The surface that this binder covers is a largely greasy valley on the target, with helices on one side and strands on the other, and a few charged residues around its edges. The target is CooA, a putative transcriptional regulator of the Crp family, from Burkholderiales; the sequence used here may be one domain of it.

Target sequence: MHPHAAAFVGLPTPAPAPAAPPAGFVPRRLARGQVLCAPGDGRNLVFFVASGRLRVHLAGTNRELTLAFLEPGDVYSTHSPAWVTAAAASTVWTIDTRAFLQRLSDDPALLPPVMAVLGRLLTGAVGLVEDLAFREVPSRLARFVLGLAQRRGERSGEALLLPLDLSFEDIASLLGSTRQTVSALVSQWQREGLLERRGRRCLRIPSAQALQALEAIAGRREPGEASPGRRTAAAPRAHSASCPSTRSRLP

The binder is a minibinder of 66 residues, and the template at the outset is this.

Starting binder sequence: MRARRVRRRLERFRRRYRRMQSSSSSASSESKSLIRFLFSSYMDLLTMVIQLLRYLLNNDDDDDDR

Here is the predicted structure of the unmutated complex.
């Protein structure tokens, strides 16, 4: 079962349209692009995503990094060193952190599902560290494409069709790269027969050979990746195991 | 060297994460302090990782012009 905190802290099921918030929670509506919290926010609230989608992100000097998209049923904190911005029109339910912890104390069976959501976010963030530290952008992009193929790929003969609801700018922020770099790589891979753009919102891996080539690129690491520190089985996989934004926006 | 610094920080993170997981599996009848400890520990660990991501984002690809 999905360890959605909403189902386990007495909220309505995360799949349906949001009902009224439970007692103690304050609803807050966010327009697309609206900032829920910024780094150094003094308020210490826990929030649940009731509908829509939020983006947890960092700004660098020349690029952004998206750590995660938060989907309905996900939980996070406003007291965080990251930006949280609505990626679509959203409703969140907020509660004071102290009051939230009291609720978990009153029903300890709710703790493991909440910790599972936070753990998933944490392992995703560690995966990004490994990507940025030990992989070049082609490897990161190949890993993104293969992850998309695994989650949403549709076979068509030998080919895989990959619905993509993200712009190249969105993809770049997931990889810690730039739109220009991602666009150039996709164009290069199209010329090499590894990847094809199908319309505005779909990619295609045309053959088993192309898939093998992408797997080889995805497996590249900088020297020292096999350090004694051993990547644990729990080592986080890349950000947004749940497809980021799912908006199909190929520029 | 940047890779060595990252490896050390990841190793520290993994040790703390294992200790936290250890604590979470030993359930206790005094659950209030355990719950506060686990939530705080997860948030602290996440903060560590986010700070490391900031460092990497600003120092990517042998760019030491900051």
């Amino acid at each position: 079962m999905h360890p959605h905190a909403a189902a386990f802290v007495g909220l309505p099921t995360p799949a349906p349209a949001p009902a009224a918030p439970p007692a103690g929670f304050v609803p807050r509506r966010l327009a697309r692009g609206q900032v829920l919290c910024a780094p150094g926010d003094g308020r210490n609230l826990v929030f649940f995503v009731a509908s829509g989608r939020l983006r947890v992100h960092l700004a660098g000097t020349n690029r952004e990094l998206t750590l995660a998209f938060l989907e309905p049923g996900d939980v996070y904190s406003t007291h965080s060193p990251a930006w949280v911005t609505a990626a679509a029109a959203s409703t969140v339910w907020t509660i004071d952190t102290r009051a939230f912890l009291q609720r978990l104390s009153d029903d300890p069976a709710l703790l493991p599902p909440v910790m599972a959501v936070l753990g998933r976010l944490l392992t995703g963030a560690v995966g990004l560290v490994e990507d940025l530290a030990f992989r070049e952008v082609p490897s990161r992009l190949a890993r993104f494409v293969l992850g998309l193929a695994q989650r949403r790929g549709e076979r068509s003969g030998e080919a895989l069709l990959l619905p993509l609801d993200l712009s190249f700018e969105d993809i770049a922020s997931l990889l810690g790269s730039t739109r220009q770099t991602v666009s150039a790589l996709v164009s290069q891979w199209q010329r090499e027969g590894l990847l094809e753009r199908r319309g505005r919102r779909c990619l295609r891996i045309p053959s088993a050979q192309a898939l093998q080539a992408l797997e080889a690129i995805a497996g590249r690491r900088e020297p020292g990746e096999a350090s004694p520190g051993r990547r644990t089985a729990a080592a986080p996989r890349a950000h947004s195991a749940s497809c980021p934004s799912t908006r199909s926006r190929l520029p | 060297m940047r890779a060595r610094r990252v490896r050390r920080r990841l190793e520290r993170f993994r040790r703390r994460y294992r200790r936290m997981q250890s604590s979470s599996s030993s359930a206790s009848s005094e659950s209030k302090s355990l719950i506060r400890f686990l939530f705080s520990s997860y948030m602290d660990l996440l903060t560590m990782v986010i700070q490391l991501l900031r460092y990497l984002l600003n120092n990517d690809d042998d760019d030491d012009d900051r």

On the target, Leu101, Leu104, Leu111, Leu118, Leu122 and Val129 line the helical side, while Leu58, Leu65, Leu67 and Tyr76 line the strand side. Glu130 and Arg63 add charge. The binder lays two helices here: helix 1 runs along the far end of the target's helices, and helix 2 fills the valley. Every structure below is a model, and every verdict on binding is computed from such a model, not measured in a laboratory.

Problem: The first round puts tryptophan in place of the binder's Ala27, in the loop between the helices. Ala27 has no steady contact with the target. What does a large aromatic side chain do there?

Solution: The change is predicted to be strongly harmful, and the template stays as it was. The model finds no placement of this variant that can be trusted, so there are no contacts to read and no reason to offer.

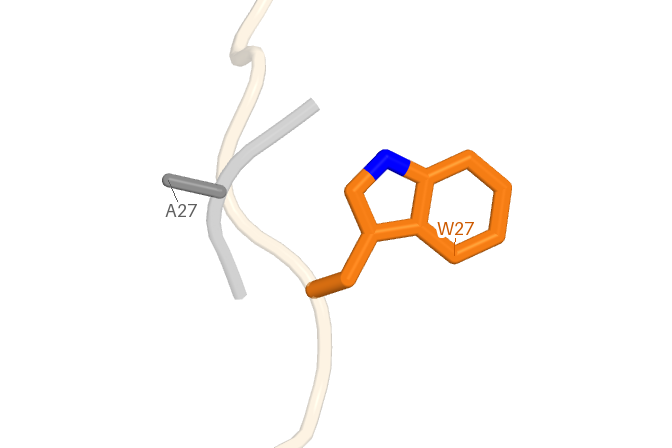
Tryptophan in place of Ala27 (orange, the old side chain gray), laid onto the earlier design's pose; no target residue is close enough to be drawn in blue. These views use one predicted model apiece and draw its polar contacts as dashes; only those that persist from model to model count as bonds in the text.

Problem: Two changes come together: lysine in place of Ala3, near the start of helix 1, and phenylalanine in place of Leu57, at the end of helix 2. Ala3 only grazes the target's Phe134. Leu57 rests on Leu58, Gly60, Arg63 and Leu65. Does the pair help?

Solution: Predicted binding is improved, and both changes enter the template. Lys3 now lies against Phe134, and Phe57 contacts Arg63, Glu64 and Leu65. The broader aromatic face of Phe57 probably suits this mixed patch, but the round can't separate its share from that of Lys3.

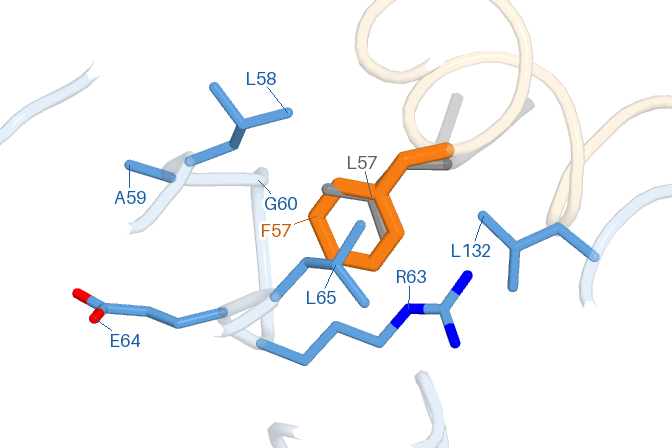
Phenylalanine in place of Leu57, with the target's Leu58, Ala59, Gly60, Arg63, Glu64, Leu65 and Leu132.

Problem: Next, isoleucine takes the place of Asp61, in the acidic tail after helix 2. Asp61 makes only slight contact with the target's Arg63. Is a greasy side chain better or worse here?

Solution: By the score the variant is superior, and Ile61 joins the template. In the model it touches Ala133, a small apolar residue. A likely reason is that an apolar side chain suits that neighbor better than a charged one does.

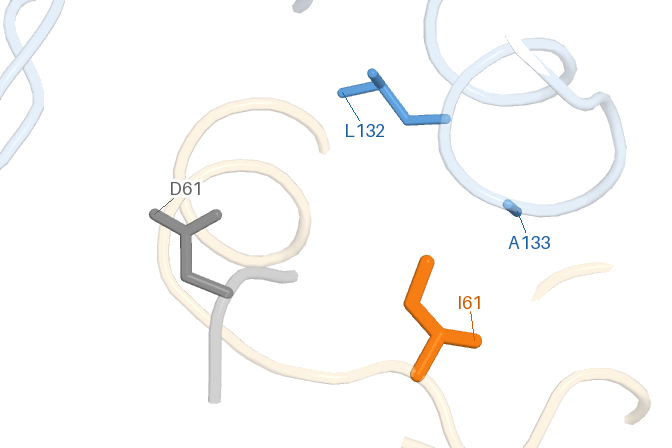
Isoleucine in place of Asp61, with the old binder laid onto the new pose and the target's Leu132 and Ala133 drawn.

Problem: Helix 2 now takes three changes: leucine in place of Lys32, lysine in place of Phe39 and valine in place of Met43. Lys32 hydrogen-bonds to Gln102 and touches Ser105. Phe39 sits among Phe100, Leu101 and Leu118, and Met43 meets Ser77 and Leu118. What follows?

Solution: The trio is predicted to impair binding badly, so the template is kept. The whole pose shifts. Leu32 finds Leu101, but Lys39 has only weak contacts with Asn44, Ser77 and Thr97, and Val43 has no steady partner. The likeliest problem is a charged lysine where the target offers mostly apolar side chains, though the other two changes may contribute.

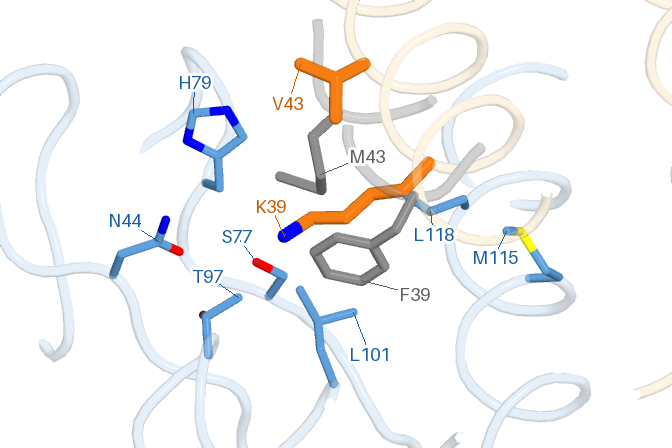
Lysine in place of Phe39 and valine in place of Met43, with the target's Asn44, Ser77, His79, Thr97, Leu101, Met115 and Leu118.

Problem: Three conservative-looking changes follow: lysine in place of Arg14, alanine in place of Ile35 and valine in place of Leu56. Arg14 forms a salt bridge with Glu130, Ile35 packs against Leu104 and Leu111, and Leu56 against Val129. Do the smaller side chains cost anything?

Solution: Together they are predicted to be helpful, and all three are carried forward. Lys14 keeps the salt bridge. Ala35 still reaches Leu104 and Leu111 and adds Pro108, while Val56 moves to Leu132 and Ala133. Nearby, Phe39 gains Val46 and Leu104. Perhaps the smaller residue at 35 leaves its neighbors more room, but no single change can be credited.

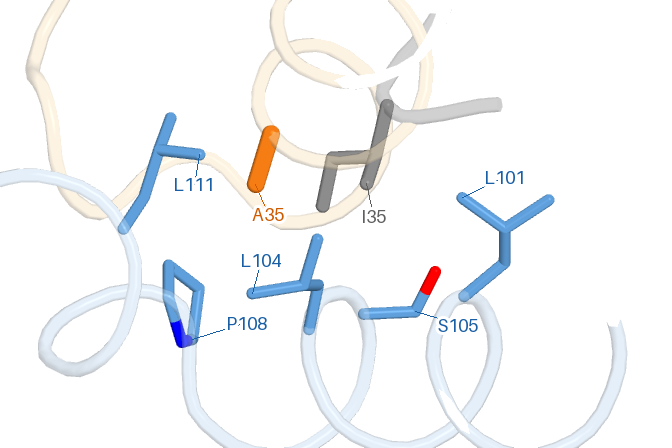
Alanine in place of Ile35, with the target's Leu101, Leu104, Ser105, Pro108 and Leu111.

Problem: Glycine in place of Lys32 is paired with asparagine in place of Thr47. Lys32 lies on Ser105 at the start of helix 2; Thr47 lies on Pro81 beside the strands. How does the pair fare?

Solution: Predicted binding is essentially unchanged, and the template stays. Gly32 has only faint contact left. Asn47 keeps Pro81 and hydrogen-bonds to the backbone of His79, as its polar amide allows. One effect may offset the other, or both may be small.

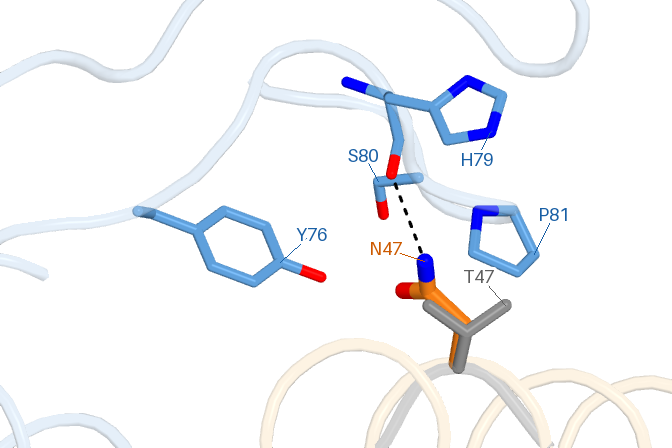
Asparagine in place of Thr47, with the target's Tyr76, His79, Ser80 and Pro81.

Problem: Asparagine in place of Thr47 returns, this time with tyrosine in place of Ser24, at the end of helix 1. Ser24 has no steady contact, and Thr47 again rests on Pro81. Does the new partner matter?

Solution: The pair is predicted to be harmless but no gain, so the template holds. Tyr24 reaches Leu111 and Pro112, and Asn47 makes the same hydrogen bond to the backbone of His79. Added contacts, it seems, need not bring a better prediction.

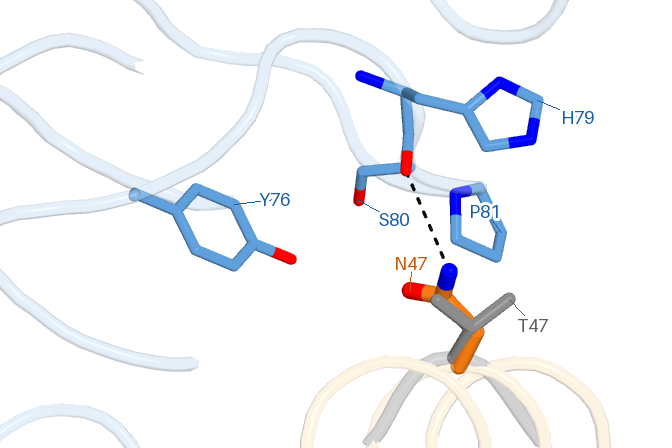
Asparagine in place of Thr47, here alongside tyrosine 24, with the target's Tyr76, His79, Ser80 and Pro81.

Problem: Now tyrosine replaces Phe39, glutamine replaces Tyr42 and asparagine replaces Thr47. Phe39 touches Val46, Phe100, Leu101, Leu104, Val114 and Leu118; Tyr42 touches Met115 and Leu118; Thr47 touches Pro81. Can the valley take this much polarity?

Solution: By the score this variant is neither superior nor inferior to the template, which remains in use. Tyr39 loses only Val46. Gln42 keeps both its partners and hydrogen-bonds to the backbone of Met115, and Asn47 bonds to Tyr76 and the backbone of His79. These polar groups probably find enough partners to pay their way.

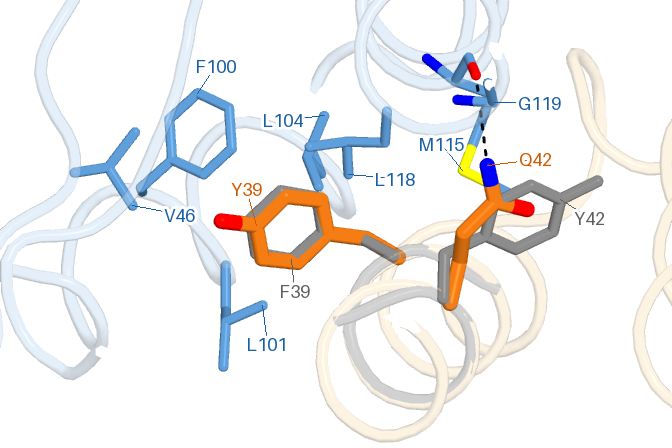
Tyrosine in place of Phe39 and glutamine in place of Tyr42, with the target's Val46, Phe100, Leu101, Leu104, Met115, Leu118 and Gly119.

Problem: Tyrosine in place of Phe39 appears again, with histidine in place of Tyr42 and tyrosine in place of Leu53. Leu53 nestles among Leu58, Leu65, Leu67, Leu128 and Val129; the other two have the contacts just described. What happens to the fit?

Solution: Predicted binding is greatly reduced, and the template is retained. The pose shifts: Tyr39 now meets Ser77 and His79, and His42 meets Tyr76 and Leu121. Tyr53 gains Arg63 but loses Leu67, Leu128 and Val129. A polar hydroxyl in such a greasy spot is a plausible cause, though His42 can't be ruled out.

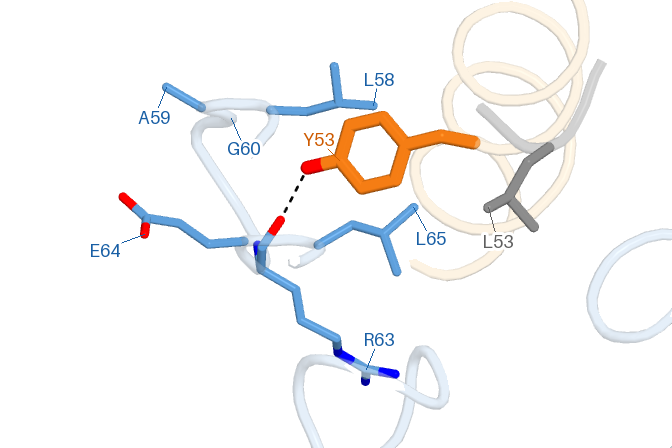
Tyrosine in place of Leu53, with the old binder laid onto the new pose and the target's Leu58, Ala59, Gly60, Arg63, Glu64 and Leu65.

Problem: Arginine in place of Leu38 comes with leucine in place of Ile50. Leu38 packs against Leu111 and Met115, Ile50 against Leu67 and Pro81. Is either loss felt?

Solution: Not noticeably: the pair is predicted to leave binding about where it was, and the template does not change. Arg38 holds on to Leu111 and Leu50 to Pro81, though each drops its other partner. The long carbon chain of arginine may be enough to cover Leu111.

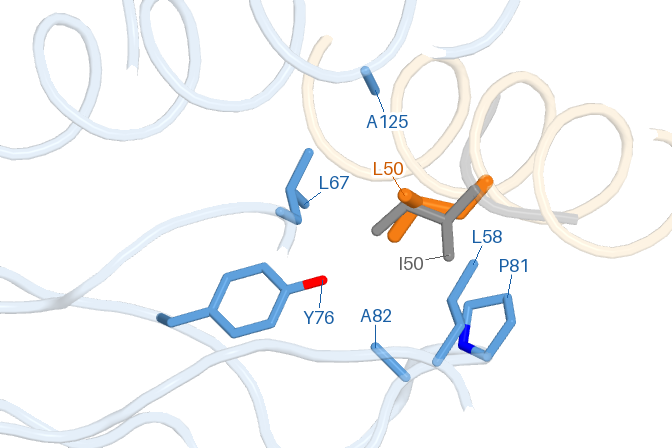
Leucine in place of Ile50, with the target's Leu58, Leu67, Tyr76, Pro81, Ala82 and Ala125.

Problem: Leucine in place of Ala35, arginine in place of Leu46 and tyrosine in place of Arg54 are tried as a set. Ala35 touches Leu104, Pro108 and Leu111. Leu46 sits among Tyr76, Leu121 and Leu122. Arg54 rests on Leu58 and hydrogen-bonds to the backbone of Pro81. Does the set hold together?

Solution: It is far inferior by the score, and the template stands. Tyr54 keeps both of the old interactions. Arg46 bonds to the backbone of Ser77 and His79 but gives up Leu121 and Leu122, so a charge taken from an apolar site is a reasonable suspect. Leu35 may share the blame.

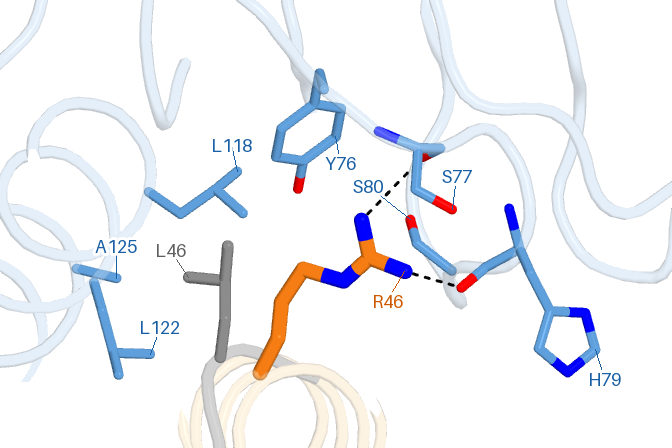
Arginine in place of Leu46, with the target's Tyr76, Ser77, His79, Ser80, Leu118, Leu122 and Ala125.

Problem: Tyrosine in place of Phe39 is now tested alone. The old ring touches Val46, Phe100, Leu101, Leu104, Val114 and Leu118. What does the extra hydroxyl do by itself?

Solution: Almost nothing: predicted binding is unchanged, and the template keeps Phe39. Tyr39 retains every partner except Val46. Both side chains carry an aromatic ring, which is probably what matters most here.

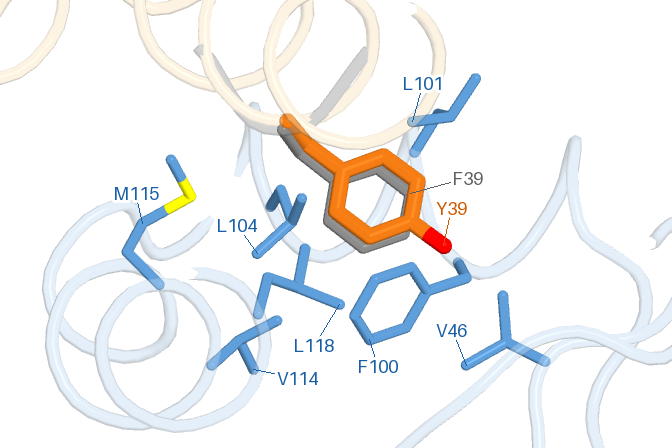
Tyrosine in place of Phe39, with the target's Val46, Phe100, Leu101, Leu104, Val114, Met115 and Leu118.

Problem: Tryptophan in place of Ala27 gets a second trial, on the template as it now stands. Ala27 still has no steady contact. Does the improved background change the answer?

Solution: The change is again predicted to be harmful, though less severely, and the template is kept. This time the pose is readable, and Trp27 packs against Pro108, Leu111 and Pro112. Those contacts look favorable, so they do not explain the result.

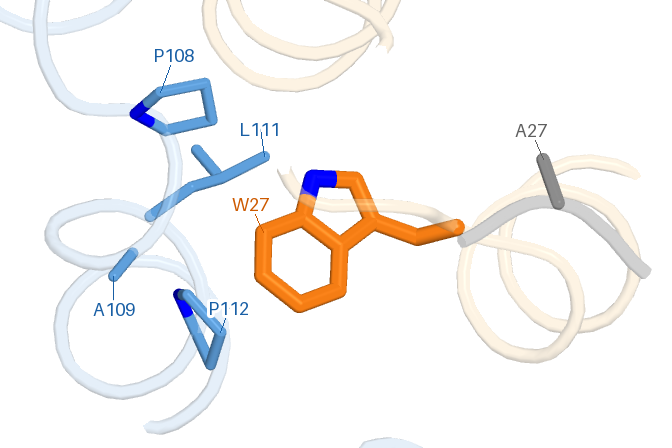
Tryptophan in place of Ala27, with the target's Pro108, Ala109, Leu111 and Pro112.

Problem: Glutamate in place of Arg36 is joined by phenylalanine in place of Val49. Arg36 lies on Leu101 and Ser105, Val49 on Leu122, Ala125 and Val126. Which matters more, the reversed charge or the added bulk?

Solution: The round can't say, but the pair is predicted to impair binding severely, and the template survives. Glu36 keeps Leu101 and loses Ser105; Phe49 keeps Leu122 and Val126 and loses Ala125. The larger ring may fit poorly, yet these modest losses hardly account for so large a drop.

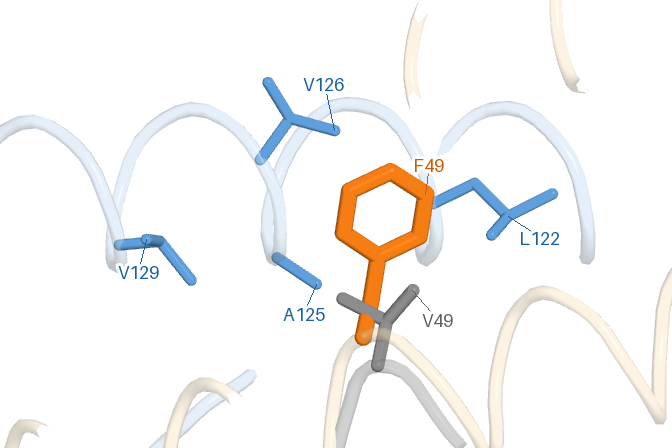
Phenylalanine in place of Val49, with the target's Leu122, Ala125, Val126 and Val129.

Problem: Leucine in place of Phe39, arginine in place of Leu45 and threonine in place of Val49 arrive together. Phe39 has its six partners, Leu45 touches Leu122, and Val49 touches Leu122, Ala125 and Val126. How much can change at once?

Solution: Predicted binding falls steeply, and the template is unaltered. Arg45 and Thr49 keep their listed partners. Leu39 loses Val46, Phe100, Leu101 and Leu104, and finds Leu111 and Met115 instead. The missing aromatic ring is the clearest difference, but the changes at 45 and 49 remain possible contributors.

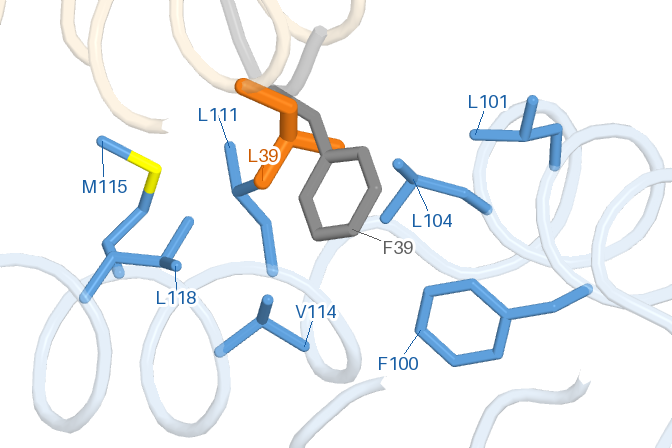
Leucine in place of Phe39, with the target's Phe100, Leu101, Leu104, Leu111, Val114, Met115 and Leu118.

Problem: Glutamate in place of Arg7 is combined with serine in place of Phe57. Arg7 lies on Phe134. Phe57 covers Leu58, Ala59, Gly60, Arg63, Glu64, Leu65 and Leu132. Does a new charge on helix 1 make up for a smaller residue on helix 2?

Solution: No; the pair is predicted to be very harmful, and the template remains. Glu7 does form a salt bridge with Arg221, but the pose shifts and Ser57 merely grazes Thr61, Leu65 and Leu132. Serine is too small to replace the ring's contacts, which is the likely cost.

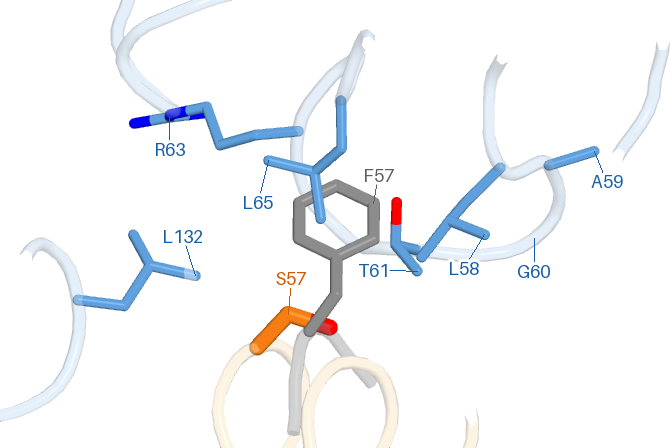
Serine in place of Phe57, with the target's Leu58, Ala59, Gly60, Thr61, Arg63, Leu65 and Leu132.

Problem: Valine in place of Leu10 and glutamate in place of Lys14 both fall on helix 1. Leu10 packs against Val129, and Lys14 forms its salt bridge with Glu130. What does the new charge meet?

Solution: It meets another negative charge. The variant is far inferior by the score, and the template goes unchanged. Val10 keeps Val129 and adds Ala133 and Phe134, but Glu14 sits close to Glu130, and the pose shifts. Repulsion between like charges is the probable reason, with a part for Val10 not excluded.

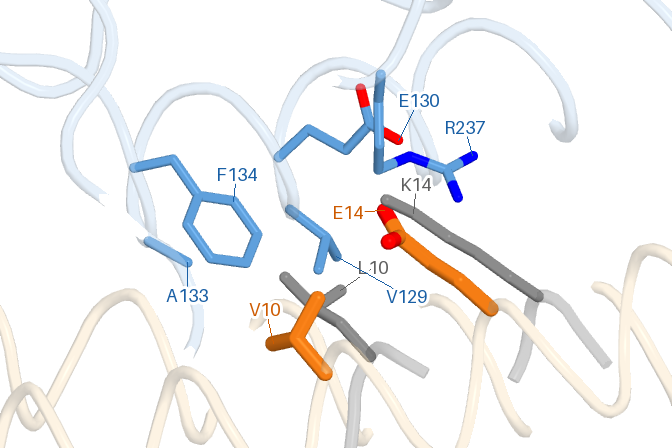
Valine in place of Leu10 and glutamate in place of Lys14, with the old binder laid onto the new pose and the target's Val129, Glu130, Ala133, Phe134 and Arg237.

The template that remains is the best design of the run, predicted to bind far better than the starting one. It carries Lys3, Lys14, Ala35, Val56, Phe57 and Ile61.

Final binder sequence: MRKRRVRRRLERFKRRYRRMQSSSSSASSESKSLARFLFSSYMDLLTMVIQLLRYVFNNDIDDDDR

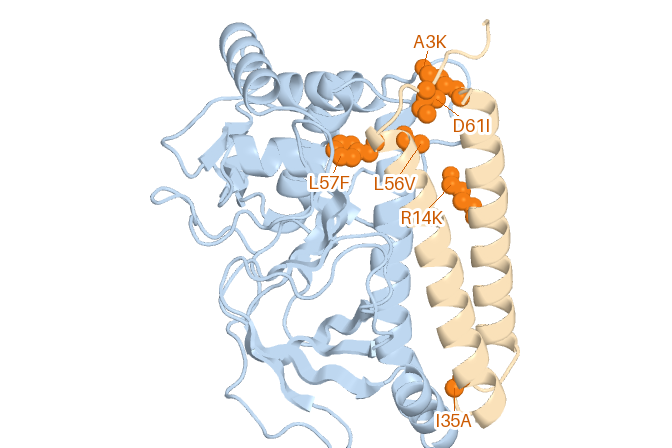
The whole final complex, with the target in pale blue, the binder in pale orange and the side chains that differ from the start as orange spheres.

What does this target want from a binder? The predictions favor an apolar helix 2 that fills the valley. Position 39 needs an aromatic ring: phenylalanine and tyrosine score alike, while leucine and lysine appear only in variants that fall badly. Position 57 also seems to favor phenylalanine, over Leu58, Arg63 and Leu65. Leucine looks right at 46 and 53, and valine at 49, though their replacements were never tested alone. Position 35 may prefer a small residue.

At the edges there is more freedom. Position 47 accepts threonine or asparagine near Pro81 and His79, and arginine at 38 is tolerated alongside leucine at 50. On helix 1, position 14 calls for a positive charge facing Glu130; either lysine or arginine supplies it.

The predictions advise against glutamate at 14, charged residues at 39 or 46, and tryptophan at 27, the one of these tested alone. They also warn that new contacts, or even a new salt bridge, do not guarantee a better design.